# Editing an antibody Fv against a DUF433 protein

The target is a DUF433 domain-containing protein from Nitrospirota.

Target sequence: MSLNELRPDLLTLTAQGSIRIAETRITIESIIQGFRDGATPEEICQDFPALSLAQVYDVLAFYLTHQDAVESYLREQAQAAAGIRQELQVRHTTFLTNLRQRLTTRRSAAAPHA

Starting Fv, numbered sequentially along each chain: VH: QVELVQSGAEVKKPGESLKISCKGSGYDFTKSTIGWVRQAPGKGLEWMGIIFPGNSKIRYSPSFQGQVTISADKSISTAYLQWSSLKASDTAMYYCAREDEYNTPIDADYWGQGTLVTVSS VL: DIALTQPASVSGSPGQSITISCTGTSSAFGIDSYVSWYQQHPGKAPKLMIYEFSKRPSGVSNRFSGSKSGNTASLTISGLQAEDEADYYCSSSNVRGGKSVFGGGTKLTVL

All structures and binding outcomes here come from computation, not experiment.

## Round 1: VL D32N

What happens when this CDR-L1 aspartate becomes a neutral asparagine?

Result: The variant ranks far worse. VL D32 hydrogen-bonds to target S30, and with asparagine the complex cannot be modelled reliably. The side chains are similar in size, so the carboxylate's charge or strength as an acceptor probably matters.

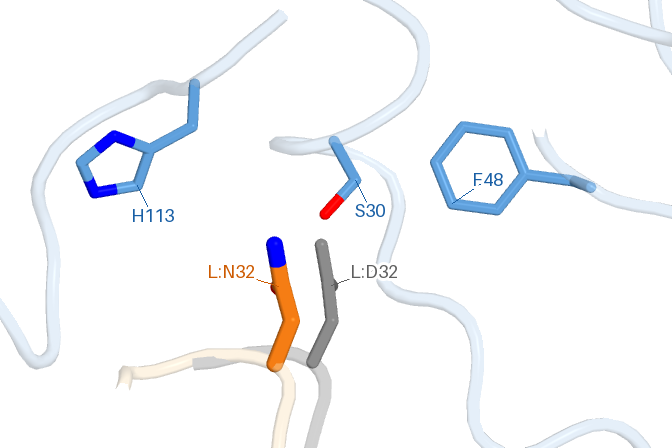
VL D32N near target S30, F48 and H113, with the old side chain gray, the new one orange and target residues blue. Dashes in these pictures mark polar contacts in a single prediction; the text follows the consensus of the predictions, so the two can differ.

## Round 2: VL Y34D/R96Y/G97Q

How does an acid in CDR-L1 fare alongside tyrosine and glutamine in CDR-L3?

Result: The predicted effect is strongly negative. VL Y34 lies against target R25 and hydrogen-bonds to its backbone, VL R96 rests on target F48, and VL G97 forms a backbone-to-backbone hydrogen bond with target D47. The variant has no dependable structure to show which change hurts.

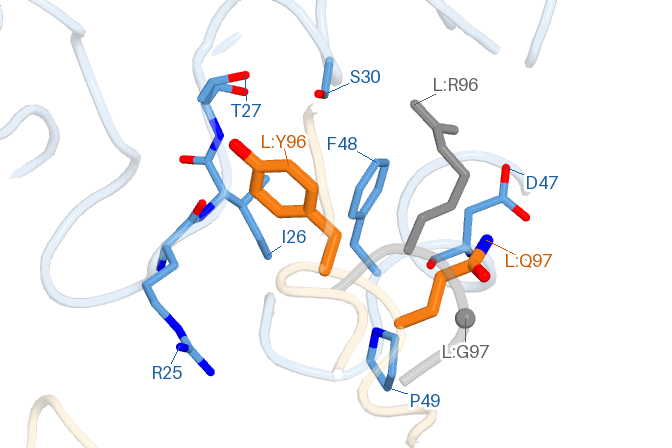
VL R96Y/G97Q with target residues including R25, D47 and F48.

## Round 3: VH N55W and VL R96H/G97Y

What do aromatic rings do at these CDR-H2 and CDR-L3 positions?

Result: This Fv is predicted to bind far more weakly. The edits replace VH N55, which hydrogen-bonds to the backbone of target P49, and the VL pair that meets target D47 and F48. Rings may crowd this stretch, but the variant's placement is too uncertain to tell.

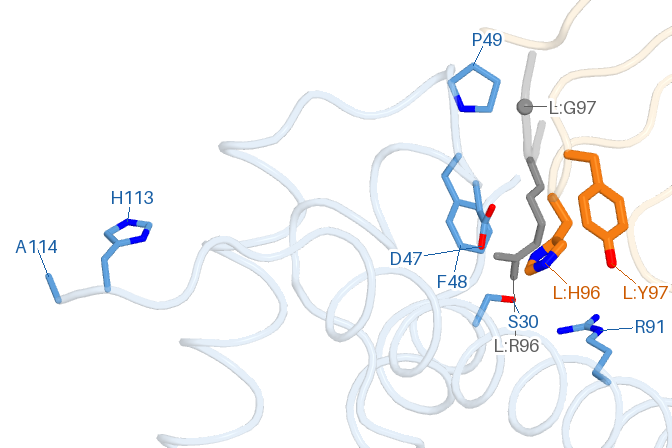
VL R96H/G97Y with target residues including D47, F48 and P49.

## Round 4: VH R59G and VL D32K/G97A

What follows from removing a CDR-H2 side chain, reversing a CDR-L1 charge and adding a methyl in CDR-L3?

Result: The combination ranks far worse. Glycine cannot reproduce the hydrogen bond from VH R59 to the backbone of target Q46, and lysine removes the carboxylate facing target S30. Either could matter, as could the alanine, but no trustworthy model of the new contacts emerges.

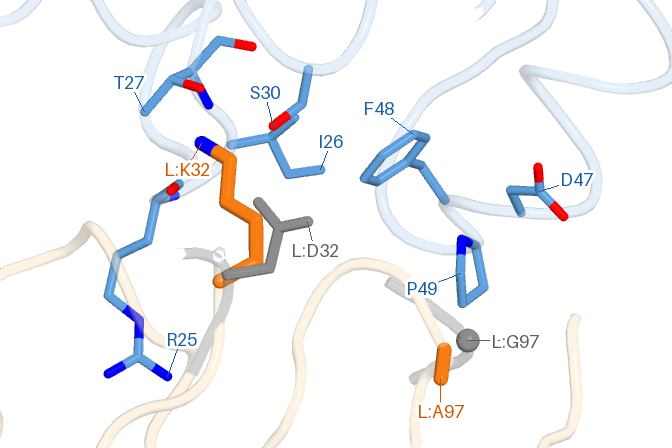
VL D32K/G97A with target residues including S30, D47 and F48.

## Round 5: VL R96T

How does threonine compare with arginine in CDR-L3?

Result: Much weaker binding is predicted, and the starting Fv remains the best design so far. VL R96 lies against the ring of target F48. The variant cannot be placed with confidence, but a short, branched, neutral side chain plausibly lacks the reach or charge needed here.

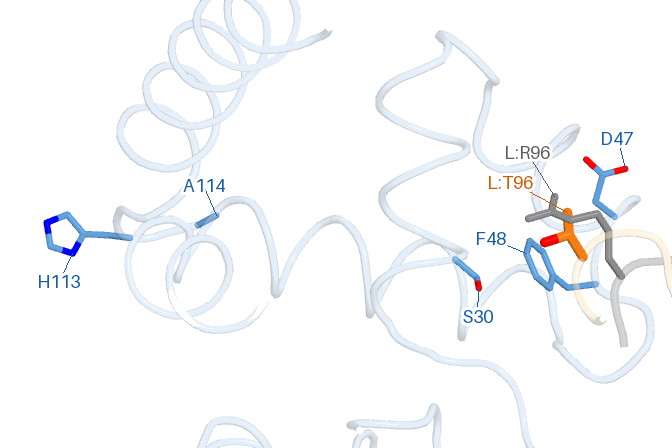
VL R96T with target residues including S30, D47 and F48.

## Round 6: VH F52Y

What does adding a hydroxyl to this CDR-H2 ring do?

Result: The variant ranks better and becomes the best design so far. Tyrosine keeps the ring's contact with target P49 and A50, while VL V95 gains contact with target F48. No hydrogen bond appears for the hydroxyl, so the benefit may come from a small shift in how the Fv sits.

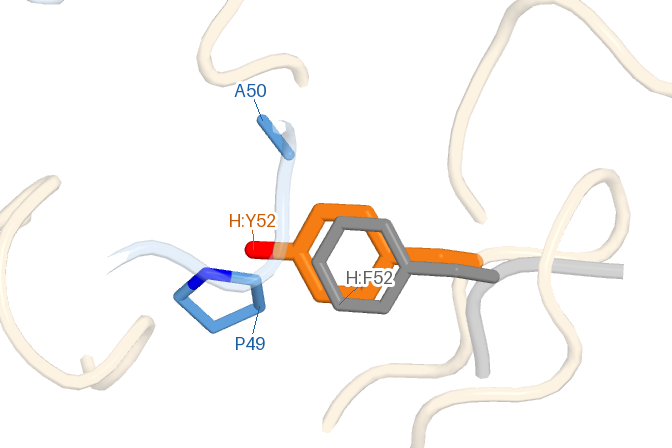
VH F52Y beside target P49 and A50.

## Round 7: VH N103Y

With VH Y52 carried forward, what if a CDR-H3 asparagine becomes tyrosine?

Result: The predicted effect is negative. VH N103 shares a backbone-to-backbone hydrogen bond with target E23, whereas tyrosine only grazes that residue. The bulky ring may make it harder for the loop to settle against the target.

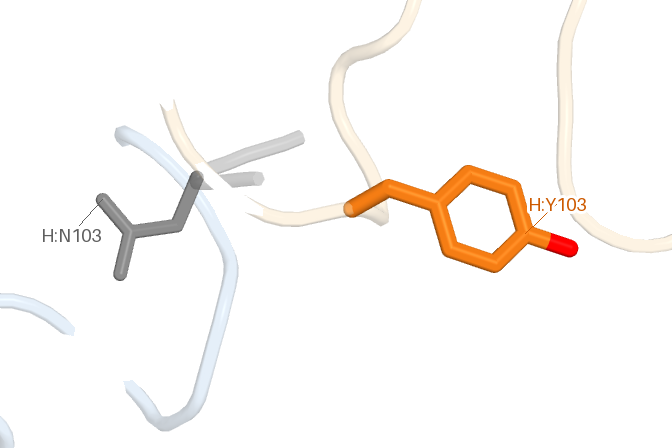
Close-up of VH N103Y.

## Round 8: VH E101F and VL E52A/G97A

What if glutamates in CDR-H3 and CDR-L2 turn nonpolar while the CDR-L3 glycine becomes alanine?

Result: Predicted binding is far weaker. Alanine cannot keep the salt bridge from VL E52 to target R20. The other edits alter residues whose backbones bond to the target's, VH E101 at R25 and VL G97 at D47. With no reliable model of the variant, the causes stay entangled.

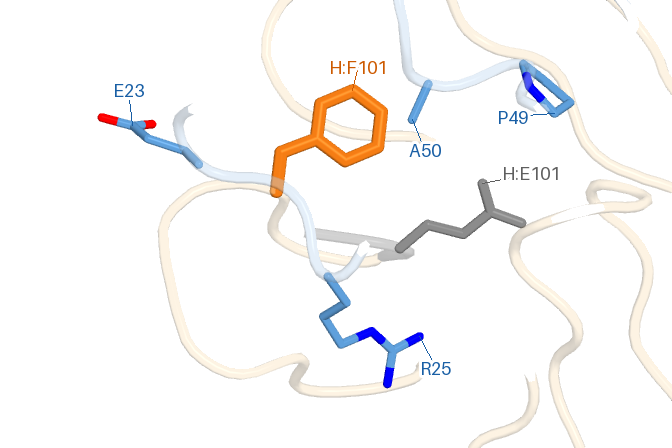
VH E101F with target E23, R25, P49 and A50.

## Round 9: VH D100L and VL I31R/V95L

How do leucines in CDR-H3 and CDR-L3 fare with an arginine in CDR-L1?

Result: This set ranks far better, and all three edits enter the best design so far. VL R31 reaches target S30, where isoleucine had no lasting contact. VH L100 keeps the hydrogen bond from its backbone to target R25, which evidently needs no acidic side chain. VL L95 stays on target I26 and trades F48 for R25.

Elsewhere, VL D32 now meets target F48 and VL Y34 hydrogen-bonds to target R20. The gain cannot be assigned to any one edit.

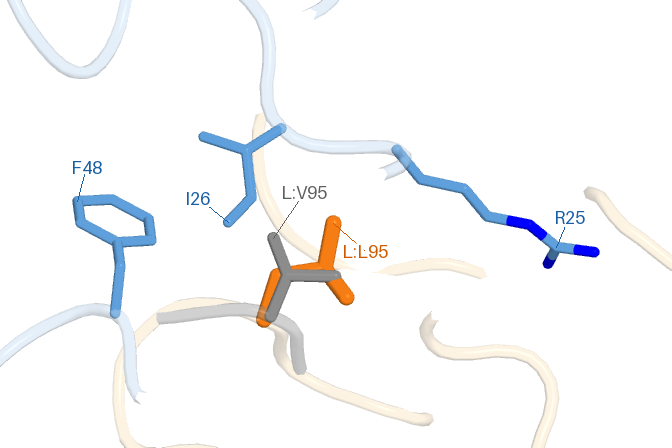
VL V95L with target R25, I26 and F48.

## Round 10: VH R59I and VL L95E/R96F

What happens when two arginines become hydrophobic and the CDR-L3 leucine becomes an acid?

Result: The predicted effect is large and negative. VH R59 had rested on target P49, and VL L95 on target R25 and I26. Phenylalanine cannot form the salt bridge that VL R96 makes with target D47, and glutamate may be uncomfortable beside nonpolar I26. These are inferences, as the variant's position is unresolved.

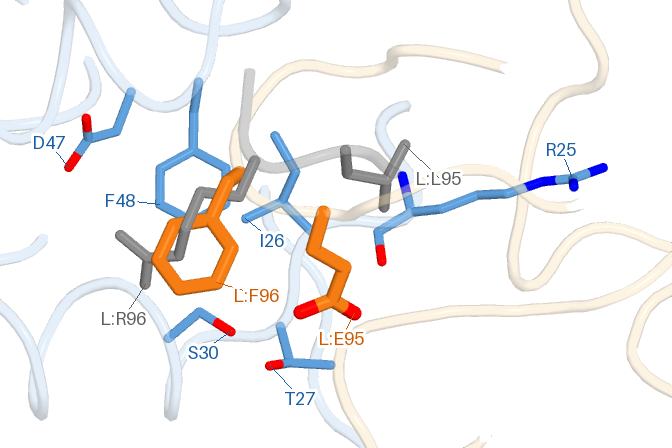
VL L95E/R96F with target residues including I26, D47 and F48.

## Round 11: VH P53L/N103A and VL L95V

What comes of leucine in CDR-H2, alanine in CDR-H3 and a return to valine in CDR-L3?

Result: The Fv is predicted to bind more tightly and becomes the best design so far. VL V95 touches target F48 as well as R25 and I26. Neither proline nor leucine at VH 53 has steady target contact. VH A103 gives up hydrogen bonds to target R20 and E23, and the contacts that VL D32 and Y34 gained in round 9 disappear. Given these losses, the contacts do not readily explain the improvement.

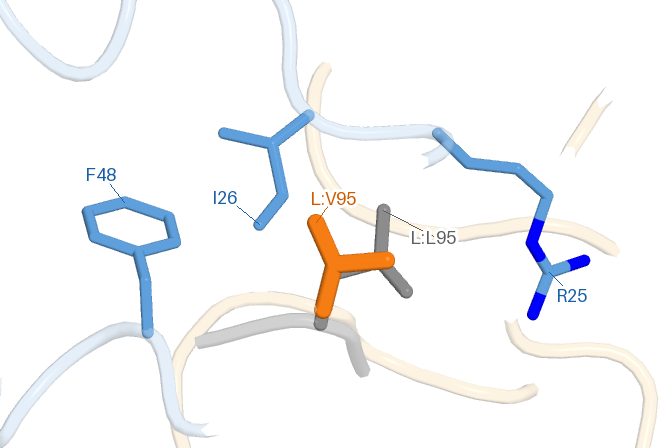
VL L95V with target R25, I26 and F48.

## Round 12: VH E101T

How does a shorter, uncharged side chain fare at this CDR-H3 position?

Result: The ranking is essentially unchanged, and the edit is not kept. Glutamate only skims target E23, T24, R25 and A50, and threonine does likewise without E23. The charge seems to contribute little here.

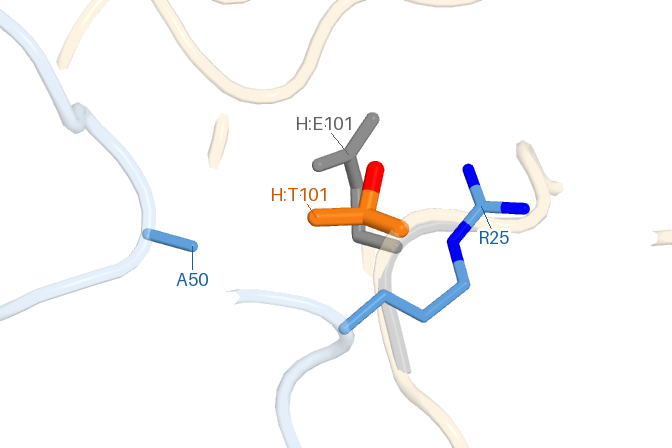
VH E101T near target R25 and A50.

## Round 13: VH L100P/Y102W and VL G97R

What do proline and tryptophan in CDR-H3 do together with arginine in CDR-L3?

Result: The variant ranks worse. VH P100 loses the backbone hydrogen bond to target R25, perhaps because proline constrains the loop. The ring at VH 102 moves from target T24 to R25, and VL V95 leaves target F48. VL R97 keeps the backbone bond to target D47 and VH E99 gains a salt bridge with target R25, apparently without offsetting the losses.

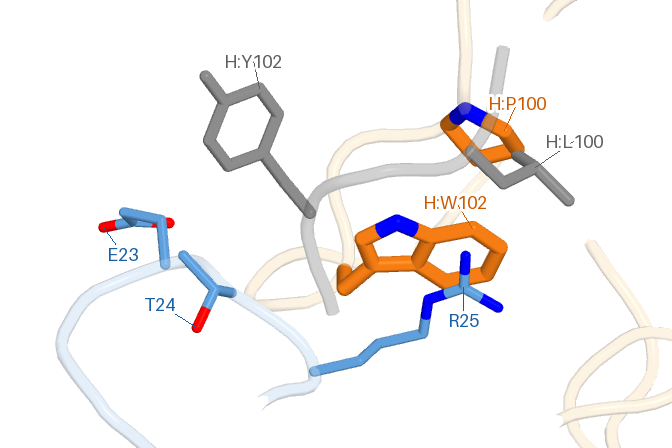
VH L100P/Y102W with target E23, T24 and R25.

## Round 14: VH L100P and VL R31E/G97R

What if the same proline and arginine come with a charge reversal in CDR-L1?

Result: This Fv is predicted to bind much more weakly, so the edits are dropped. VL R31 had been lying against target E29, and glutamate loses that contact, possibly through repulsion between acids. VH P100 and VL R97 merely brush the target, without the backbone bonds to R25 and D47. VL V95 again leaves target F48, although VH N55 gains a hydrogen bond to the backbone of target L51. No edit is isolated as the cause.

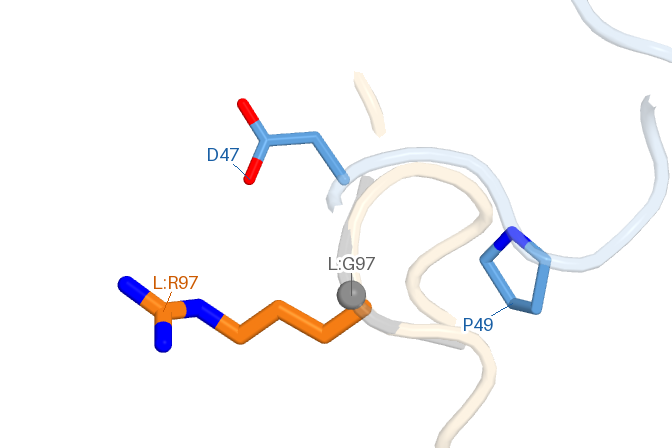
VL G97R near target D47 and P49.

## Which design ranks best overall?

The round 11 design, carrying VH F52Y/P53L/D100L/N103A and VL I31R, ranks far better than the start, and its interface is predicted with confidence.

Final sequence: VH: QVELVQSGAEVKKPGESLKISCKGSGYDFTKSTIGWVRQAPGKGLEWMGIIYLGNSKIRYSPSFQGQVTISADKSISTAYLQWSSLKASDTAMYYCARELEYATPIDADYWGQGTLVTVSS VL: DIALTQPASVSGSPGQSITISCTGTSSAFGRDSYVSWYQQHPGKAPKLMIYEFSKRPSGVSNRFSGSKSGNTASLTISGLQAEDEADYYCSSSNVRGGKSVFGGGTKLTVL

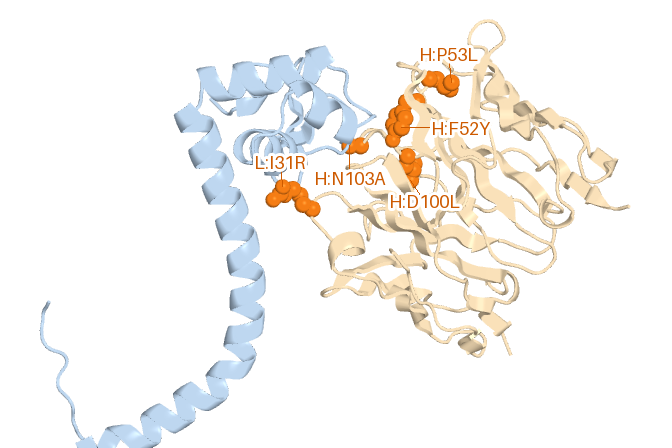
The whole final complex, with the target pale blue, the binder pale orange and side chains that differ from the start as orange spheres.

## What does this target want from a binder?

Along target C45 to L51, the predictions favor a ring at VH 52 against P49 and A50, with tyrosine preferred to phenylalanine. Hydrogen-bonding side chains at VH N55, K57 and R59 engage the target backbone. The long, positive VL R96 serves both target D47 and F48, beside a compact hydrophobic VL V95 and glycine at VL 97.

Along target R20 to S30, they favor aspartate at VL 32 for S30. The best model also pairs acidic VL E52 with target R20, aromatic VL Y34 and VH Y102 with target R25 and T24 respectively, VL R31 with target E29, and the VH L100 backbone with target R25.

Single edits argue against VL D32N, VL R96T and VH N103Y. The predictions also disfavor proline at VH 100, acids at VL 31 or 95 and every tested replacement of VL G97, though that evidence comes only from combined edits.